# A nanobody against the helix and strand surface of an abortive phage resistance protein

The nanobody covered a patch of a bacterial abortive phage resistance protein where helices, strands and loops meet. Its CDR2 lay along a helix bearing basic and polar side chains, while CDR3 reached across a more hydrophobic surface to a neighbouring strand.

Target sequence: MHYQQGGSQTGKRGYLERKVAIRDLKFERFLIVCEGEKTEPNYFKSFPIPEECLDIYGMGDNTLGIVRKALLLKQEGNYDQVWCVFDRDSFPAQKFNRAIELAGKNNINIAYSNEGFEIWYLLHFNFYDTAIPRREYKRMLSQLLDHRYQKNSETIYEELKSRQPDAIRNAKKLLTQYPSLHPVRDNPSTTVHLLVEQLNRFIVH

Starting nanobody: QLQLVESGGGLVQAGGSMRLSCAASRNVITFLLGWHRQAPGKQRELVAKIVDEWTLYADSVKGRFTISRDNTKNTVYLQMNSLKVEDTAVYYCAALDFPRIKTYWGQGTQVTVSS

Structure prediction before any mutation:
Amino acid sequence: MHYQQGGSQTGKRGYLERKVAIRDLKFERFLIVCEGEKTEPNYFKSFPIPEECLDIYGMGDNTLGIVRKALLLKQEGNYDQVWCVFDRDSFPAQKFNRAIELAGKNNINIAYSNEGFEIWYLLHFNFYDTAIPRREYKRMLSQLLDHRYQKNSETIYEELKSRQPDAIRNAKKLLTQYPSLHPVRDNPSTTVHLLVEQLNRFIVH
Amino acid sequence: QLQLVESGGGLVQAGGSMRLSCAASRNVITFLLGWHRQAPGKQRELVAKIVDEWTLYADSVKGRFTISRDNTKNTVYLQMNSLKVEDTAVYYCAALDFPRIKTYWGQGTQVTVSS
Repeated sequence: MHYQQGGSQTGKRGYLERKVAIRDLKFERFLIVCEGEKTEPNYFKSFPIPEECLDIYGMGDNTLGIVRKALLLKQEGNYDQVWCVFDRDSFPAQKFNRAIELAGKNNINIAYSNEGFEIWYLLHFNFYDTAIPRREYKRMLSQLLDHRYQKNSETIYEELKSRQPDAIRNAKKLLTQYPSLHPVRDNPSTTVHLLVEQLNRFIVH
Repeated sequence: QLQLVESGGGLVQAGGSMRLSCAASRNVITFLLGWHRQAPGKQRELVAKIVDEWTLYADSVKGRFTISRDNTKNTVYLQMNSLKVEDTAVYYCAALDFPRIKTYWGQGTQVTVSS
């Protein structure tokens, strides 16, 4: 899989046309636009899905900016599913909620994490239902992985994949425990498992 | 786009039982389904919710109410036992579309518990 930050599709399009000339209609094409430049893109590009079916962008932009980018890319491409991946973290609640509203109006799916994407990694190991300060993520993951956690890891998908069923169950359980869905307030929480479940439908064995 | 239609409400004596039903107009297997209620002069509150095998109940109804779902009928149920006068409220069905972070509501059904 080839990842292109900042989003030229010309090389990918040419390659994709050659790879899917036969039109294998059982695969869906995904657009995934991530707030982070390294963490999320490295994780998602590691899924064993045909390269021509995954367009992944890491933005390093604010939450509303990534939804706007996803909308533009959606209009220029032919995608079956469009996902934005972003963190609650420190952005103003109004901006976060506007991003959600814009995505909903435009059939763009959201995979959010409160406070940050690494809560999805932590849920692979244990169920966590009390807030974890973002500054603790690296230490906790390093202990659980039995080596230093790096945000730019290109191996994290492979290290975690055997635990992924546990993570999916934990994420679902965690969301059920909140009386109402409140992405701004619900710490910890993540809906990344929804995107993972969709990608898993298309894994090549 | 999604319609929710509640049924089963009405008048019941305290200590009695009642079952509410909510039929969805399409497949809701990936939705978080739930029941909320609003008593006169109060804010709407969660009663129960379900996703997959996971359930959550308000403290005031634990042990008395049971939420369940039938995915083949796209229907969620609320079985209410040992009803109390304070359970009197309009009961609303809710379905949350997680990827879109959008909640759909039914029209509500009145439950009145007489002493």

No affinity measurements support what follows: the structures and outcomes are all predictions. Numbering is sequential along each chain and follows no antibody scheme. Each mutant was made from, and compared with, the best design so far, which I call the template.

## CDR3 at the strand and CDR2 at the helix

Our model suggested that Pro99Asp severely hindered recognition of the target. In the template, this CDR3 proline rested against target Trp83, Asn109 and Leu194, and its backbone hydrogen-bonded to that of target Ile110. The mutant could not be placed reliably. A carboxylate is costly to strip of water, and this largely nonpolar site probably offered little in return.

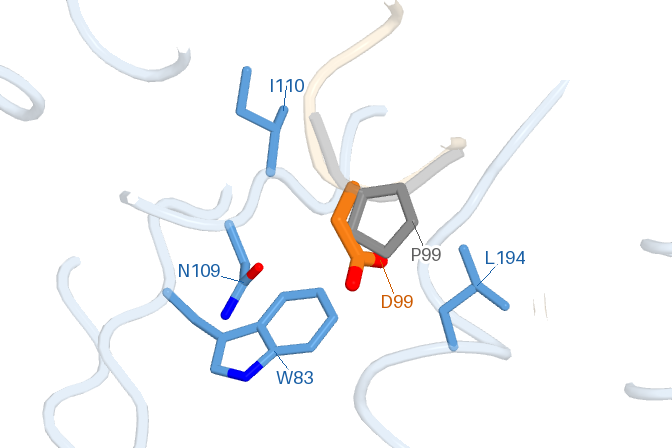
Binder Pro99Asp beside target Trp83, Asn109, Ile110 and Leu194, with the old side chain gray, the new one orange and target residues blue. Throughout, dashed lines are the polar contacts of just the one model drawn; the discussion ignores those that don't recur across predictions.

With Lys49Ala and Asp52Ile installed, the nanobody was predicted to be an inferior binder. In CDR2, Lys49 had hydrogen-bonded to the backbone of target Leu175, Thr176 and Tyr178 at the end of the helix, and Asp52 had formed a salt bridge with target Lys172. Neither replacement can make those bonds, and no convincing complex emerged. The loss could not be divided between the swaps.

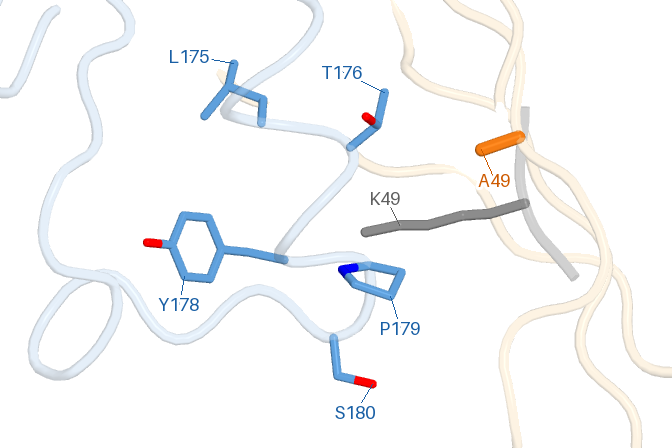
Binder Lys49Ala near target Leu175, Thr176, Tyr178 and Pro179.

Once Arg100Gly was made, the binder was expected to grip the target more loosely than the template did. Binder Arg100 had hydrogen-bonded to target Asn107 and Asn109 while leaning on Asn107. Glycine removed the side chain and may also have made CDR3 floppier, though the mutant's placement was too uncertain to tell.

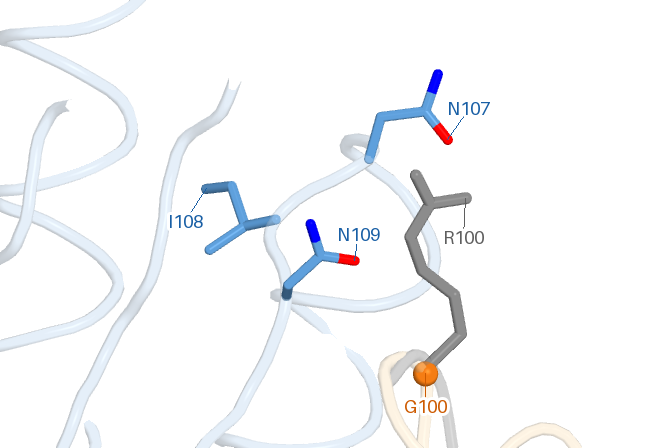
Binder Arg100Gly beside target Asn107, Ile108 and Asn109.

The predicted outcome of Arg100Glu for engagement of the target was a large loss. No dependable structure resulted. Glutamate is shorter than arginine, opposite in charge and unable to donate side-chain hydrogen bonds, any of which might have spoiled the fit to the target's asparagines.

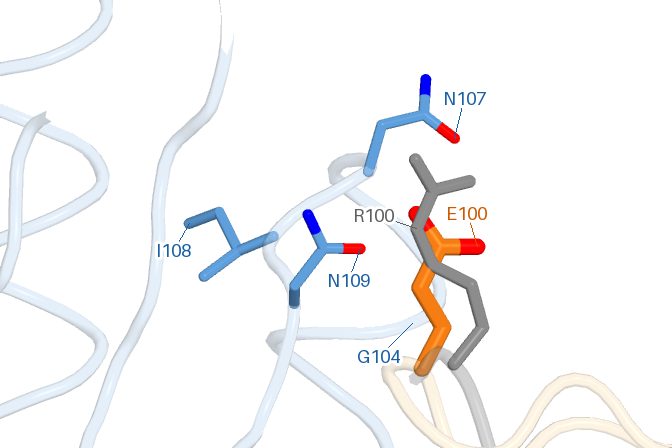
Binder Arg100Glu with target Gly104, Asn107, Ile108 and Asn109.

Computed against the template, Arg100Phe was negative for binding. Its position on the target was also unresolved. Phenylalanine offers bulk and a flat face but lacks arginine's polar end, so size alone apparently did not satisfy target Asn107 and Asn109. The starting design remained the template.

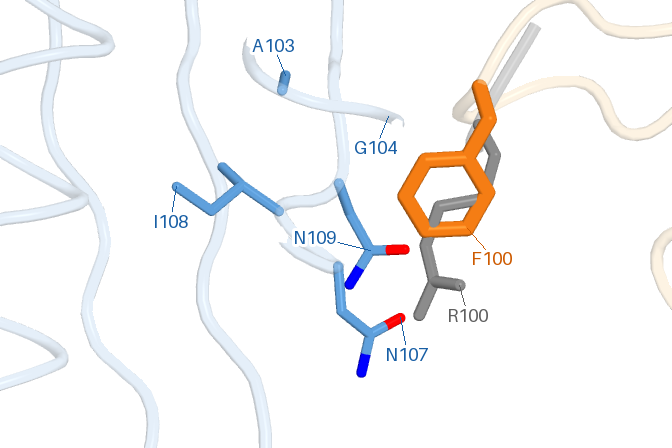
Binder Arg100Phe near target Ala103, Gly104, Asn107 and Asn109.

## The helix face and the surface under CDR3

Our model suggested that Trp54His with Ile101Trp had little effect on recognition. Binder His54 met target Lys172, Lys173 and Thr176, as tryptophan had. Binder Trp101 likewise kept isoleucine's partners, target Ile100, Ile110, Tyr112, Leu181 and Pro183. Elsewhere, binder Leu56 picked up target Pro179, and binder Leu96 lost target Leu181. The hydrophobic cluster seemed to have room for a large ring, at least in this pairing, but neither swap was kept.

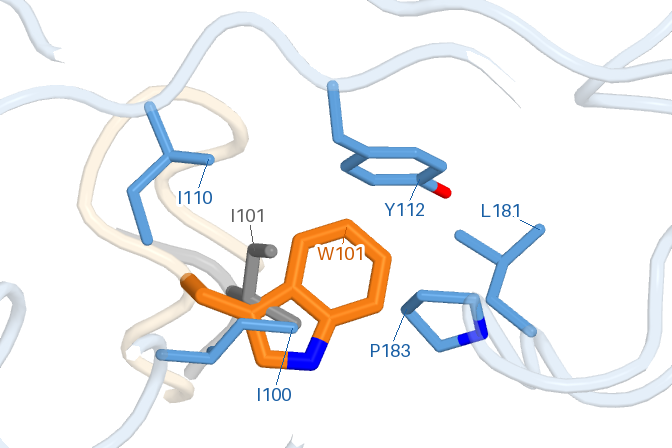
Binder Ile101Trp among target Ile100, Ile110, Tyr112, Leu181 and Pro183.

With Leu33Met and Trp54Asp installed, the nanobody was modelled as a poorer binder. Leu33, in CDR1, had made no consistent contact with the target, whereas Trp54 had lain on the helix. An aspartate might seem a natural partner for the target's lysines, yet the mutant found no trustworthy placement. Either swap could have been responsible, and both were dropped.

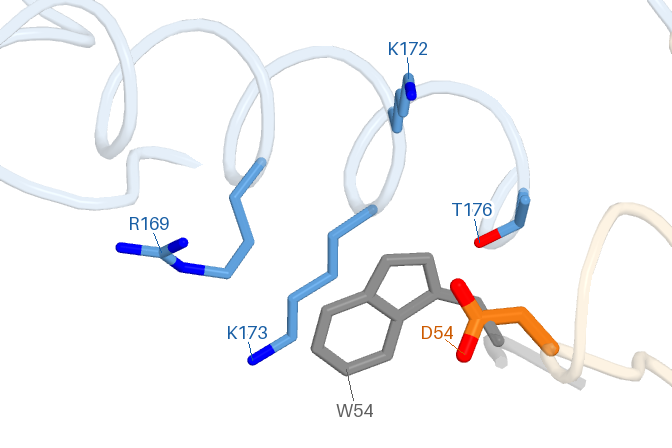
Binder Trp54Asp facing target Arg169, Lys172, Lys173 and Thr176.

Once Arg100Tyr was made, the predicted grip was looser than the template's. The bound arrangement was uncertain, and the swap was set aside. Tyrosine's hydroxyl can form hydrogen bonds, but it apparently could not stand in for arginine's guanidinium at target Asn107 and Asn109.

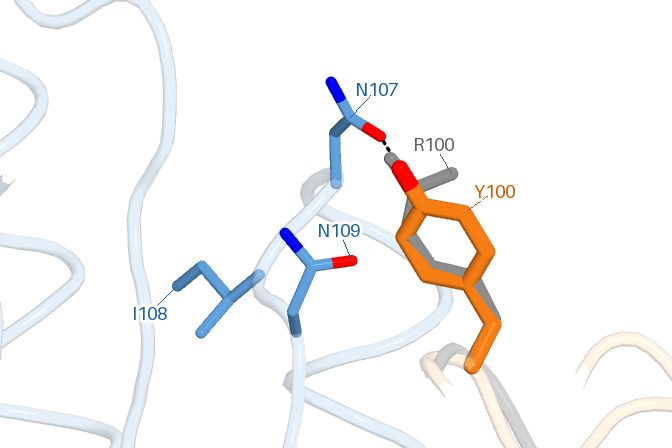
Binder Arg100Tyr beside target Asn107, Ile108 and Asn109.

The modelled outcome of Trp54Leu for engagement was essentially no change. Leucine still lay against target Lys172 and Lys173 but no longer reached Thr176. The indole therefore looked dispensable, although the template stayed as it was.

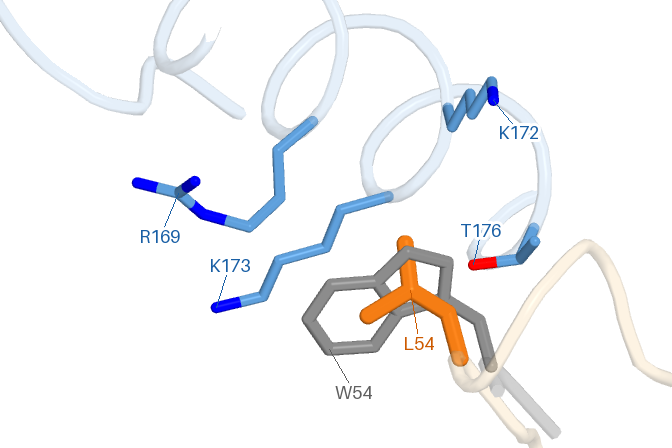
Binder Trp54Leu with target Arg169, Lys172, Lys173 and Thr176.

Computed against the template, Leu96Trp with Arg100Tyr was flat for binding. Binder Trp96 kept leucine's contact with target Leu181, while Tyr100 lay across target Asn107, Ile108 and Asn109 without arginine's hydrogen bonds. Binder Phe98 also reached target Thr191. Since Arg100Tyr alone had fared worse, Trp96 appeared to compensate, perhaps by steadying CDR3. The pair was not carried forward.

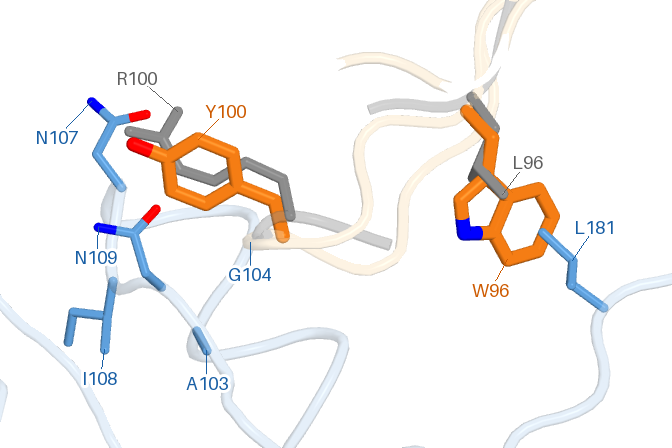
Binder Arg100Tyr and Leu96Trp with target Asn107, Ile108, Asn109 and Leu181.

Our model suggested that Val51Leu greatly enhanced recognition of the target. In CDR2, valine had touched target Thr176, whereas the longer leucine met Lys172, a helical turn away, presumably along the hydrocarbon part of that side chain. Binder Trp54 gained target Arg169. In CDR3, Leu96 and Phe98 both left target Leu181, gaining target Pro183 and Thr191 respectively. A little extra reach may thus have reseated the whole nanobody. This mutant became the template.

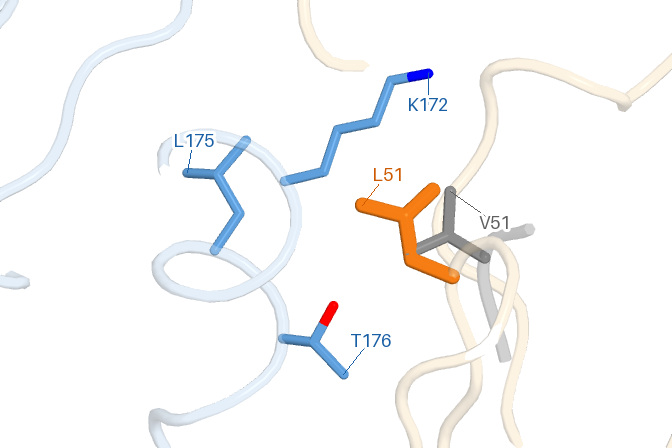
Binder Val51Leu beside target Lys172, Leu175 and Thr176.

With Ile101Met installed, the nanobody was predicted to be a far inferior binder. In the new template, Ile101 nestled among target Phe96, Ile100, Ile110, Tyr112 and Val184. Methionine lost target Phe96 and Val184 and touched Pro183 instead. Binder Leu96 and Phe98 returned to target Leu181, and binder Arg100 lost its hydrogen bond to target Asn109. The flexible, unbranched chain probably fitted the cluster less snugly, so isoleucine stayed.

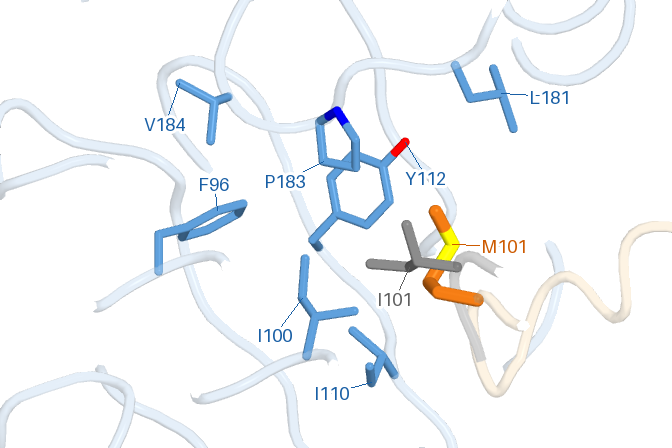
Binder Ile101Met among target Phe96, Ile100, Ile110, Tyr112, Pro183 and Val184.

Once Trp54Asn was made, the binder was expected to grip more tightly than the template did. Tryptophan had spanned target Arg169, Lys172, Lys173 and Thr176, while asparagine touched only Lys173 and Thr176. The smaller footprint did not itself explain the gain, though a compact, neutral amide may suit this polar face. Asn54 joined Leu51 in the template.

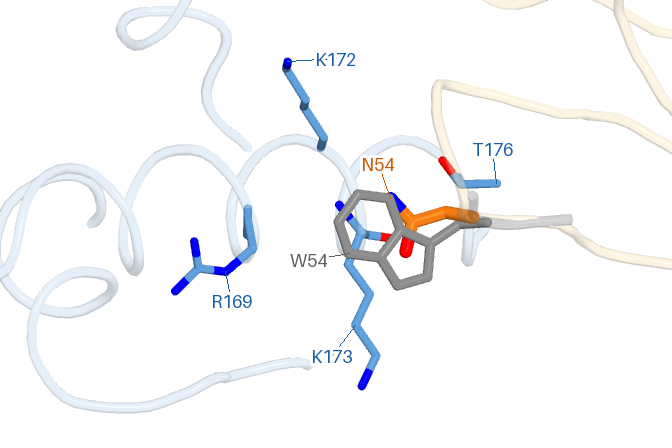
Binder Trp54Asn facing target Arg169, Lys172, Lys173 and Thr176.

## The strand contact and the CDR1 rim

The predicted outcome of Pro99Ala for engagement was no appreciable change. Alanine gave up target Leu194 but retained Trp83, Asn109 and the backbone hydrogen bond with Ile110. Among other shifts, binder Lys49 gained a hydrogen bond to the backbone of target Thr176, and binder Leu96 and Phe98 replaced His36 against target Leu181. The proline ring seemed unnecessary, but the template was left unchanged.

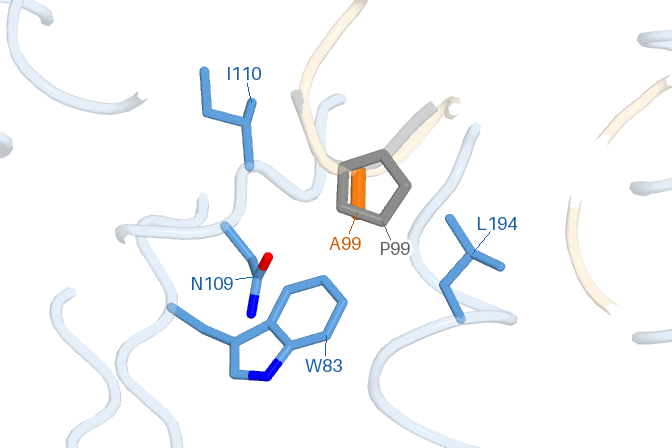
Binder Pro99Ala beside target Trp83, Asn109, Ile110 and Leu194.

Computed against the template, Leu32Glu with Pro99Ala was positive for binding. Binder Ala99 made the same contacts as before, and Glu32 in CDR1, like the leucine it replaced, only grazed target Leu175 and Thr176. Elsewhere, binder Lys49 gained the backbone bond to target Thr176 and a contact with Pro179, while binder Phe98 lost target Leu194. Because Pro99Ala alone had been neutral, the gain pointed to Glu32, at least alongside Ala99. Its contacts offered no explanation, although longer-range attraction to the basic helix was plausible. Both swaps were kept.

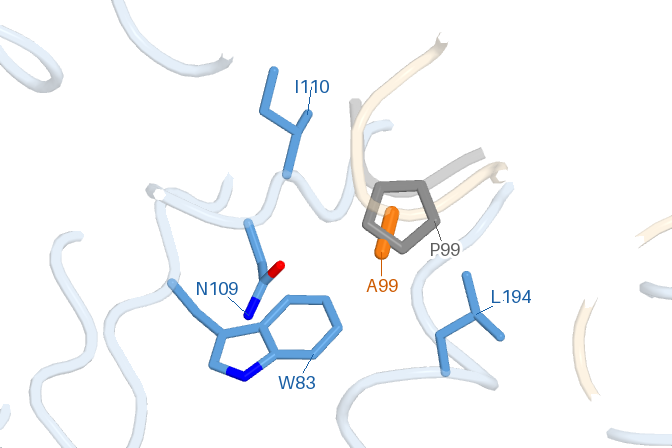
Binder Pro99Ala with target Trp83, Asn109, Ile110 and Leu194 around it.

## The whole interface

The best design carried Leu32Glu, Val51Leu, Trp54Asn and Pro99Ala. It was predicted to bind far better than the starting nanobody, and its interface was modelled with confidence.

Final nanobody: QLQLVESGGGLVQAGGSMRLSCAASRNVITFELGWHRQAPGKQRELVAKILDENTLYADSVKGRFTISRDNTKNTVYLQMNSLKVEDTAVYYCAALDFARIKTYWGQGTQVTVSS

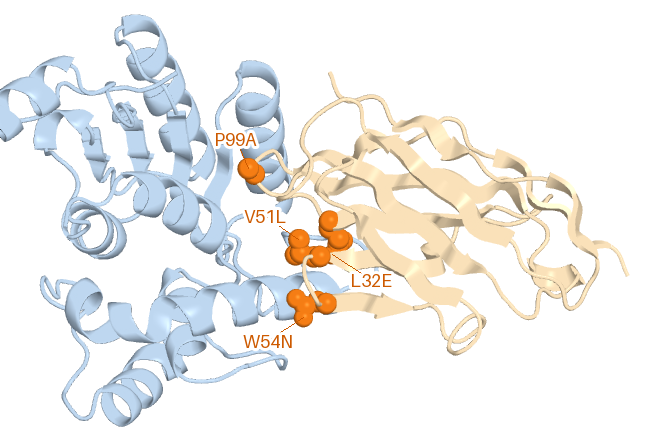
The whole final complex, with the target pale blue, the binder pale orange and the side chains that differ from the start as orange spheres.

Along the target's helix, the predictions favored leucine at binder position 51, against target Lys172, and a small neutral amide at binder position 54. They also favored keeping binder Lys49 for its bonds to the target backbone and Asp52 for its salt bridge, although these were only tested together. At the rim, glutamate was preferred to leucine at binder position 32 in the presence of Ala99.

In CDR3, the predictions favored proline or alanine at 99, with the backbone paired to target Ile110, and arginine at 100 to hydrogen-bond with target Asn107 and Asn109. Binder Leu96, Phe98 and the branched Ile101 supplied the hydrophobic packing. The swaps most clearly to avoid were acidic side chains at binder positions 99 or 100 and methionine at 101, followed by glycine or an uncompensated aromatic at 100.